User: The target is an antibiotic biosynthesis monooxygenase from Marivivens.

Target sequence: MYKFIISIDCLPGTRGKILERAPEAQAATRAEEGCIQYDFFACTDKPDRLVFVETGVDQAAHDFHMEQQHTKDFIAYHEQFNEKLVFETINVASGE

Starting minibinder: MSLKEIAEKVYDETLEKLEEEEGLSESDFDEDGGVTYGMIYPFIQYYQELMEPYREELGVSYEEIRKMRKEITEERIEENRARR

Co-folded model of the target and the binder:
Amino acid sequence: MYKFIISIDCLPGTRGKILERAPEAQAATRAEEGCIQYDFFACTDKPDRLVFVETGVDQAAHDFHMEQQHTKDFIAYHEQFNEKLVFETINVASGE
Amino acid sequence: MSLKEIAEKVYDETLEKLEEEEGLSESDFDEDGGVTYGMIYPFIQYYQELMEPYREELGVSYEEIRKMRKEITEERIEENRARR
Repeated sequence: MYKFIISIDCLPGTRGKILERAPEAQAATRAEEGCIQYDFFACTDKPDRLVFVETGVDQAAHDFHMEQQHTKDFIAYHEQFNEKLVFETINVASGE
Repeated sequence: MSLKEIAEKVYDETLEKLEEEEGLSESDFDEDGGVTYGMIYPFIQYYQELMEPYREELGVSYEEIRKMRKEITEERIEENRARR
């Protein structure tokens, strides 16, 4: 099992542009067989900050997700609004 | 140094940092020598961190930094294809 947290500080006033597409990204990713979690969160008191959490069953599921056109298109879309991105790997106990 | 020269240097430093922090292997590179999408987020993060002092000093936009990074990726992919 893998779990990643991606934090984005957006360019001023652009978080809404990313969040408009988040439901579509969530639906497409959650339809993938190996997807456990794919959720977007808006920071309540930092209007330009968002976080999303990716959880999947194994490395093969993550590889499949990253190869999908919808994933590539969404990365290209949100990257244009990123001022800062932080990627964190969350160590989960022994793949259970 | 020009923006392009700085960006090339930082690109190489980013790959070195990925190797040190994430432990890159041959499977983390595609046939064209590009980092697989599995490493794209750590790559973006480290590149932005290493470029930030130069971006501030030169006064260039995040868009210019991103555009230059993508151009370098495309150039390296084409160079690798030409060597085959």

Advisor: All structures and binding effects discussed here are computed estimates, untested by experiment.

User: What does Tyr37Phe do in the binder's second helix?

Advisor: The swap is predicted to be tolerated, without gain, so the starting design remains the running best. Both rings rest against the target's Met66, Lys72 and Ile75, suggesting that the hydroxyl adds little.

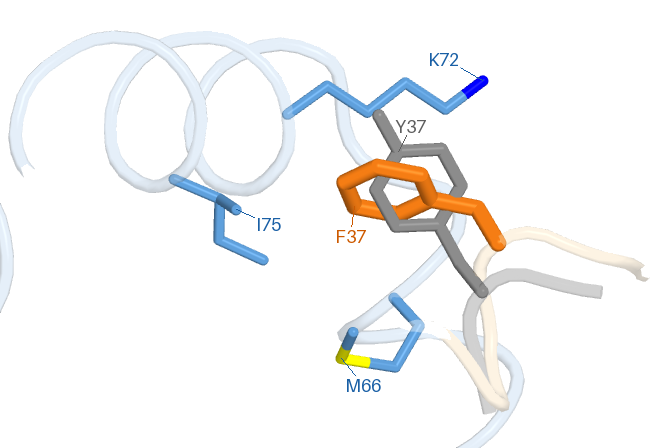
Tyr37Phe, with the old side chain gray, the new one orange, and target Met66, Lys72 and Ile75 blue. The close-ups each come from a single predicted structure, whose polar contacts are dashed; the text goes by what most predictions agree on, which may be fewer bonds.

User: And Tyr37Asn with Tyr41Trp, in that same helix?

Advisor: This variant is predicted to be severely damaging. Binder Tyr41 normally nestles among target Ile6, Phe52, Ile75, His78, Leu85 and Phe87, hydrogen-bonding to His78. Tryptophan may be too bulky there, but no reliable pose emerges, and either swap could be responsible.

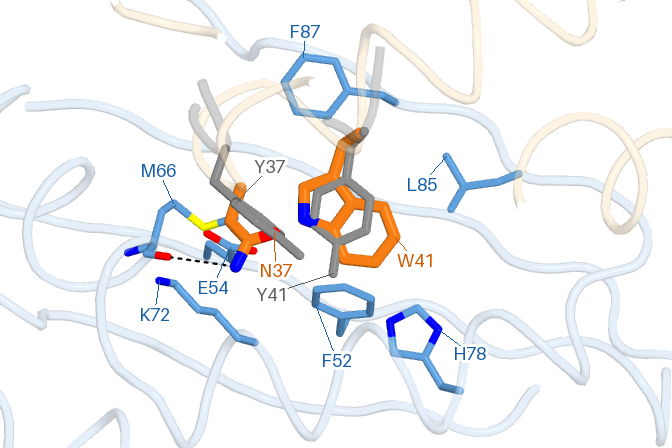
Tyr37Asn and Tyr41Trp, with target residues including Phe52, Met66 and His78.

User: What about Pro42Asn in helix two and Arg69Lys in helix three?

Advisor: Predicted binding is essentially unchanged, and neither is kept. Asparagine preserves proline's contact with target Phe87, and lysine, still positive, preserves the salt bridge to target Glu79. Binder Tyr41 and Arg66 lose hydrogen bonds without evident net cost.

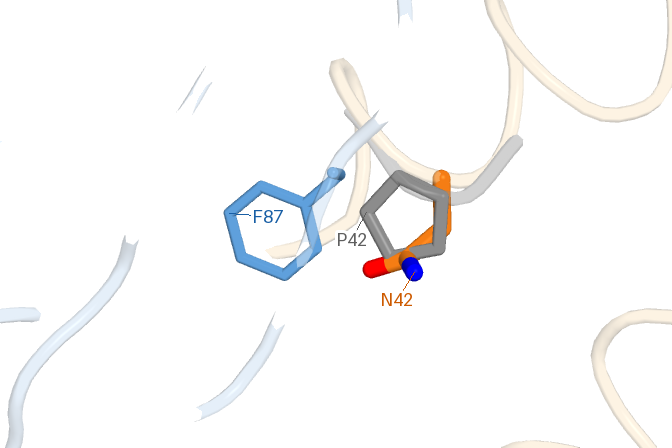
Pro42Asn beside target Phe87.

User: How do Tyr37Met and Gln45His fare in helix two?

Advisor: Together they are predicted to boost binding, making this the running best. Methionine keeps target Met66 and Lys72 but releases Ile75. Histidine retains glutamine's hydrogen bond to the target's Phe87 backbone, while its packing shifts from Leu85 and Val86 to Val86 and Phe87. A ring may suit that strand, though neither swap is isolated here.

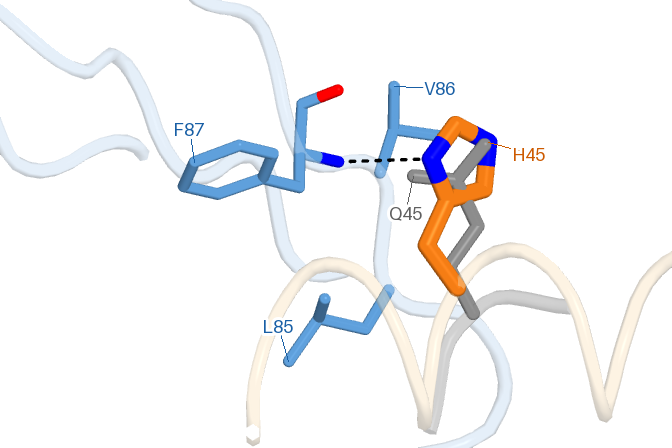
Gln45His with target Leu85, Val86 and Phe87.

User: What follows from Tyr41Phe plus Gln48Tyr, also in helix two?

Advisor: Predicted binding falls sharply, and the pair is dropped. Phenylalanine lacks the hydroxyl for bonding to target His78, while replacing Gln48 removes an amide bonded to the target backbone at Glu83 and Leu85. Either might matter, but the binder cannot be placed with confidence.

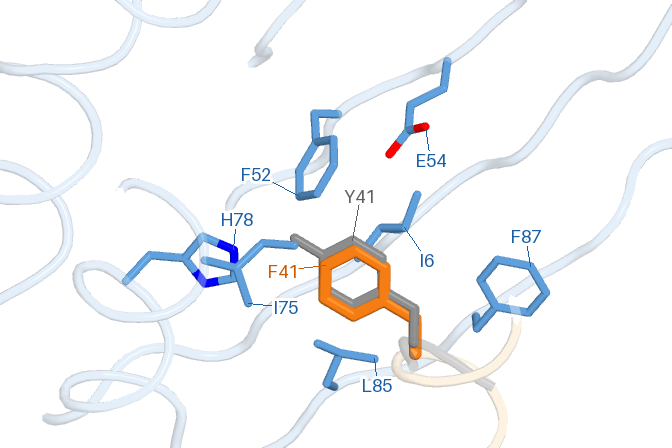
Tyr41Phe amid target residues including Phe52, His78 and Phe87.

User: What does His45Glu do alone?

Advisor: It is predicted to diminish binding, so histidine stays. Glutamate keeps the hydrogen bond to target Phe87's backbone but lies against Leu85 and Val86 rather than Val86 and Phe87. A charge may be unwelcome on this nonpolar stretch.

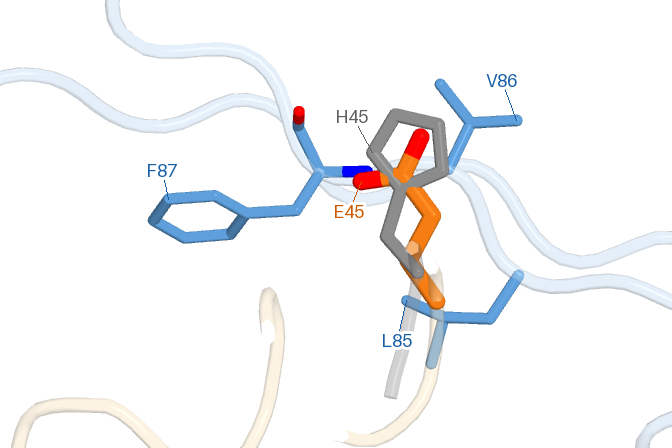
His45Glu with target Leu85, Val86 and Phe87.

User: And His45Leu with Glu22Phe in helix one?

Advisor: The prediction is strongly damaging, leaving the running best intact. Binder Glu22 only grazes target Phe87 and Thr89, whereas His45 makes a hydrogen bond that leucine's side chain cannot. That loss is a plausible cause, but there is no dependable pose to check.

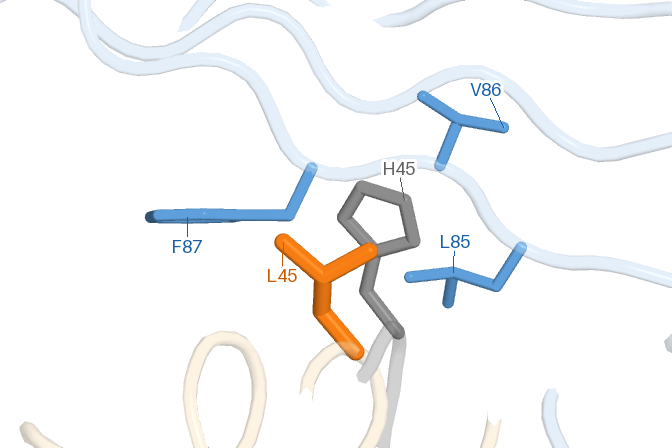
His45Leu alongside target Leu85, Val86 and Phe87.

User: How about Tyr41Ile with Glu63Thr in helix three?

Advisor: This variant is predicted to diminish binding greatly and is discarded. Isoleucine still reaches target Ile75, Leu85 and Phe87 but loses Ile6, Phe52 and His78, probably underfilling the pocket. Threonine brushes target Leu11, where glutamate had no lasting contact.

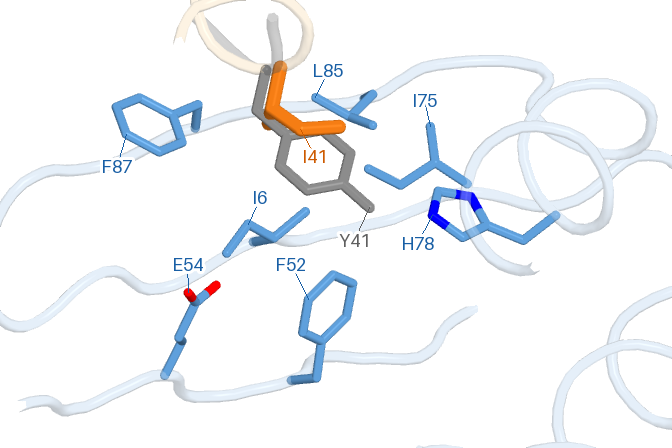
Tyr41Ile among target residues including Ile6, Phe52 and His78.

User: What happens with Glu22Trp and Pro42Met?

Advisor: They are predicted to be damaging and are left behind. Tryptophan merely skims target Thr89, and methionine meets target Phe87 as proline does, so the contacts offer no clear explanation.

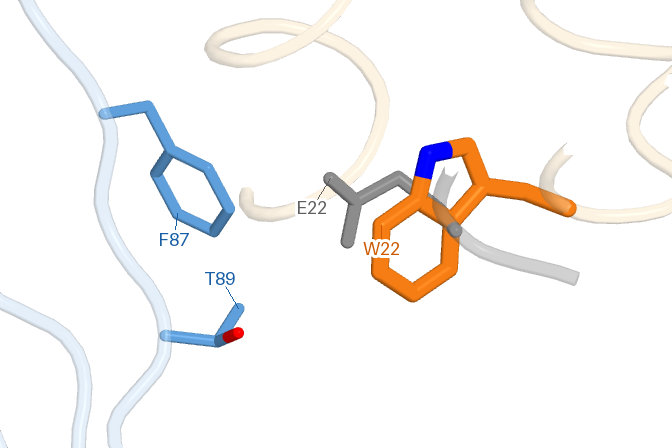
Glu22Trp near target Phe87 and Thr89.

User: What about Gly38Ser in helix two with Tyr62Phe in helix three?

Advisor: The pair is predicted to be advantageous and becomes the running best. Where glycine hardly reached target His62 and Met66, serine's hydroxyl can hydrogen-bond to target Asp63. Binder Met37 also gains target Glu67, and phenylalanine keeps tyrosine's contact with target Glu83. The new bond may help, but the swaps share the credit.

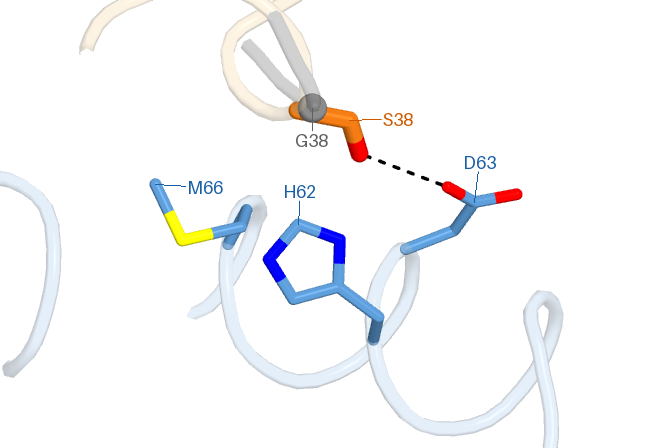
Gly38Ser with target His62, Asp63 and Met66.

User: And Glu19Ile, in helix one?

Advisor: It is predicted to be neutral and is not adopted. Neither side chain engages the target consistently.

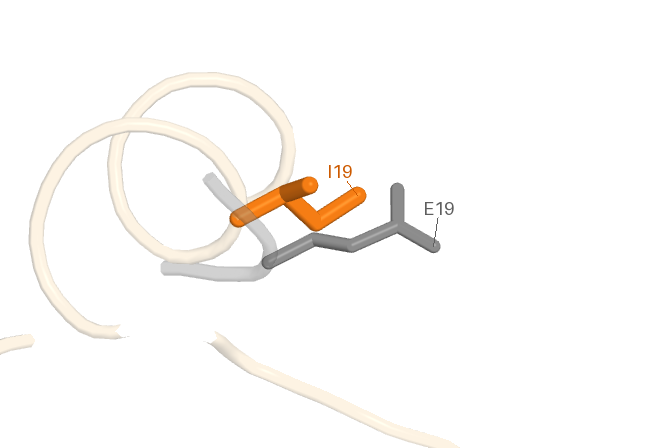
Glu19Ile, with no target residue near enough to draw.

User: How do Met37Asp and Lys70Met, the latter in helix three, compare?

Advisor: Binding is predicted to diminish, so both are rejected. Aspartate forms a salt bridge with target Lys72 but gives up Glu67, and binder Ser38 loses its bond to target Asp63. Uncharged Met70 forfeits the salt bridge to target Glu79. The new charge pair apparently cannot offset these losses.

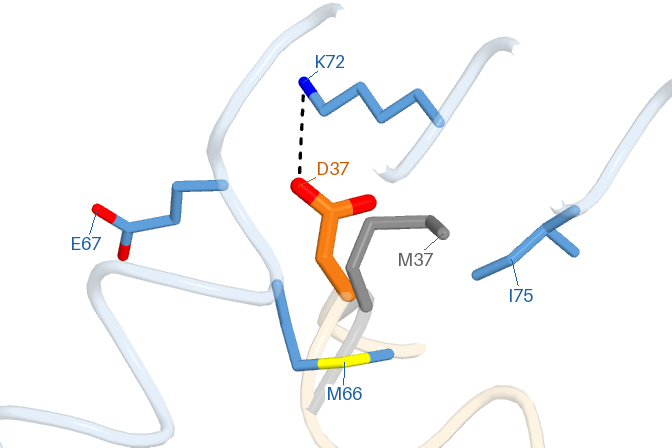
Met37Asp with target Met66, Glu67, Lys72 and Ile75.

User: What do the loop swaps Gly34Ala and Ser61Thr do?

Advisor: They are predicted to boost binding and join the running best. Neither position has a stable target contact before or after, so contacts do not explain the gain. Steadier binder loops are one possibility.

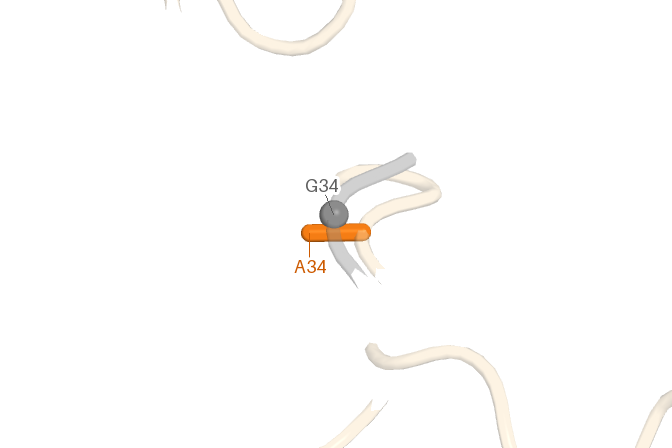
Gly34Ala, with no target residue within drawing range.

User: What about Gln48Leu alone?

Advisor: This swap is predicted to be advantageous and carries forward. Glutamine's hydrogen bonds to the target backbone at Glu83 and Leu85 give way to leucine lying against target Lys84, and binder Arg66 loses a backbone hydrogen bond too. Covering lysine's hydrocarbon stem may be worth more than polar bonds that compete with water.

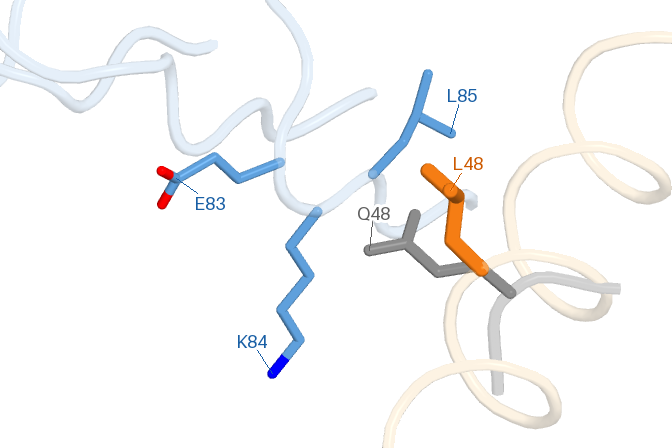
Gln48Leu with target Glu83, Lys84 and Leu85.

User: And Ser38Gly together with Leu48Val?

Advisor: A large loss of binding is predicted, so the running best stands. Glycine cannot keep serine's bond to target Asp63, and the shorter valine only grazes target Glu83 and Lys84. Binder Met37 and Ile44 also lose target Glu67 and Leu85, respectively, suggesting a looser fit along the helix.

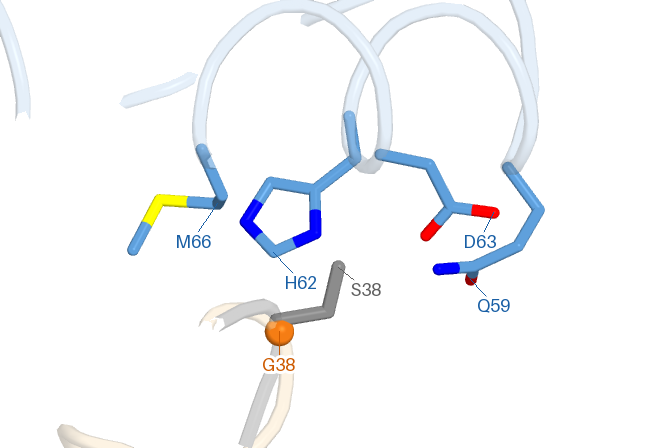
Ser38Gly with target Gln59, His62, Asp63 and Met66.

User: What if His45Gln and Phe62Tyr restore those starting residues?

Advisor: That is predicted to be damaging, and neither is retained. Glutamine keeps the backbone bond to target Phe87 but stops packing against it, while tyrosine adds target Leu11 to Glu83. Binder Ser38's bond to target Asp63 also disappears, so the cost may extend beyond the swapped positions.

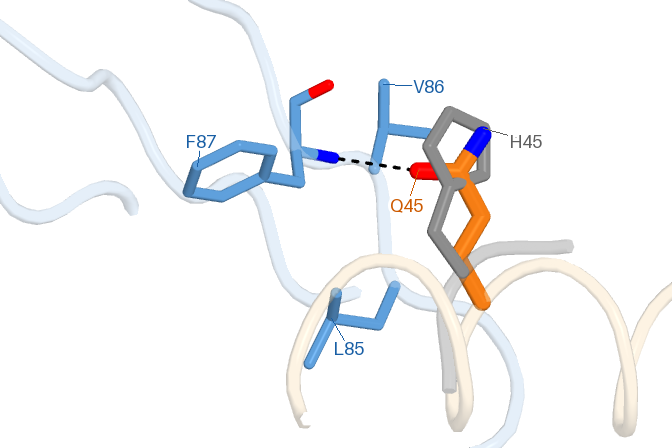
His45Gln beside target Leu85, Val86 and Phe87.

User: How does Tyr41Trp fare with Arg66Tyr in helix three?

Advisor: Predicted binding drops steeply, and the variant is set aside. It replaces both the pocket-filling tyrosine and an arginine resting on target Glu79 and Gln80. Crowding by tryptophan is again plausible, though the modeled complex is too uncertain to tell.

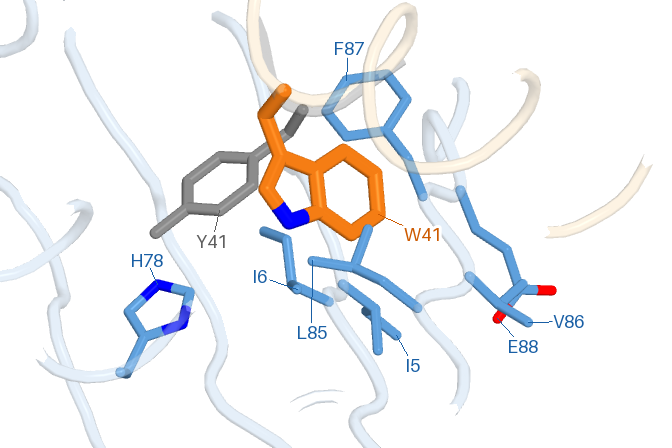
Tyr41Trp overlaid on the earlier design's pose, with target residues including Ile6, His78 and Phe87.

User: And Met37Ser with Phe62Lys?

Advisor: These are predicted to be highly damaging and are not kept. Serine probably cannot span target Met66, Glu67 and Lys72 as methionine does, and lysine replaces a ring lying against target Glu83. Without a trustworthy pose, the cause stays unresolved.

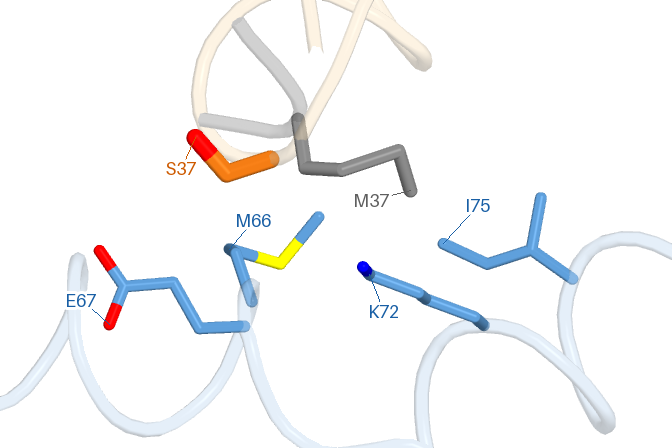
Met37Ser with target Met66, Glu67, Lys72 and Ile75.

User: Which design is best overall?

Advisor: It combines Gly34Ala, Tyr37Met, Gly38Ser, Gln45His, Gln48Leu, Ser61Thr and Tyr62Phe. Its interface is confidently modeled, and it is predicted to bind far better than the start.

Final sequence: MSLKEIAEKVYDETLEKLEEEEGLSESDFDEDGAVTMSMIYPFIHYYLELMEPYREELGVTFEEIRKMRKEITEERIEENRARR

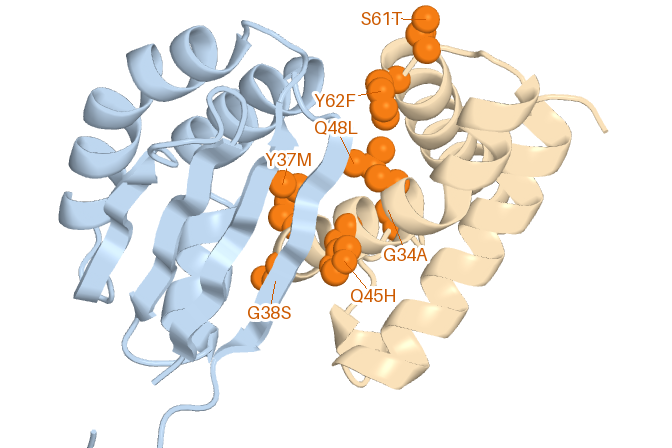
The final complex, with the target pale blue, the binder pale orange, and side chains differing from the start as orange spheres.

User: What does this target want from a binder?

Advisor: The predictions favor a helix anchored by Tyr41, filling the target's hydrophobic pocket and hydrogen-bonding to its His78. Along the target strand from Lys84 to Phe87, they favor binder His45, which both packs and hydrogen-bonds, and nonpolar Leu48, supported by Pro42 and Ile44. Binder position 37 appears to suit a sizable nonpolar side chain over target Met66, and position 38 a small hydrogen-bond donor facing target Asp63. From helix three, Phe62 meets target Glu83, while positive side chains at 66, 69 and 70 surround target Glu79.

The predictions argue against glutamate at binder position 45. They also disfavor replacing Tyr41, putting short polar residues at 37 or leucine at 45, shrinking 38 and 48, or removing the charge at 70, although these warnings all rest on paired swaps.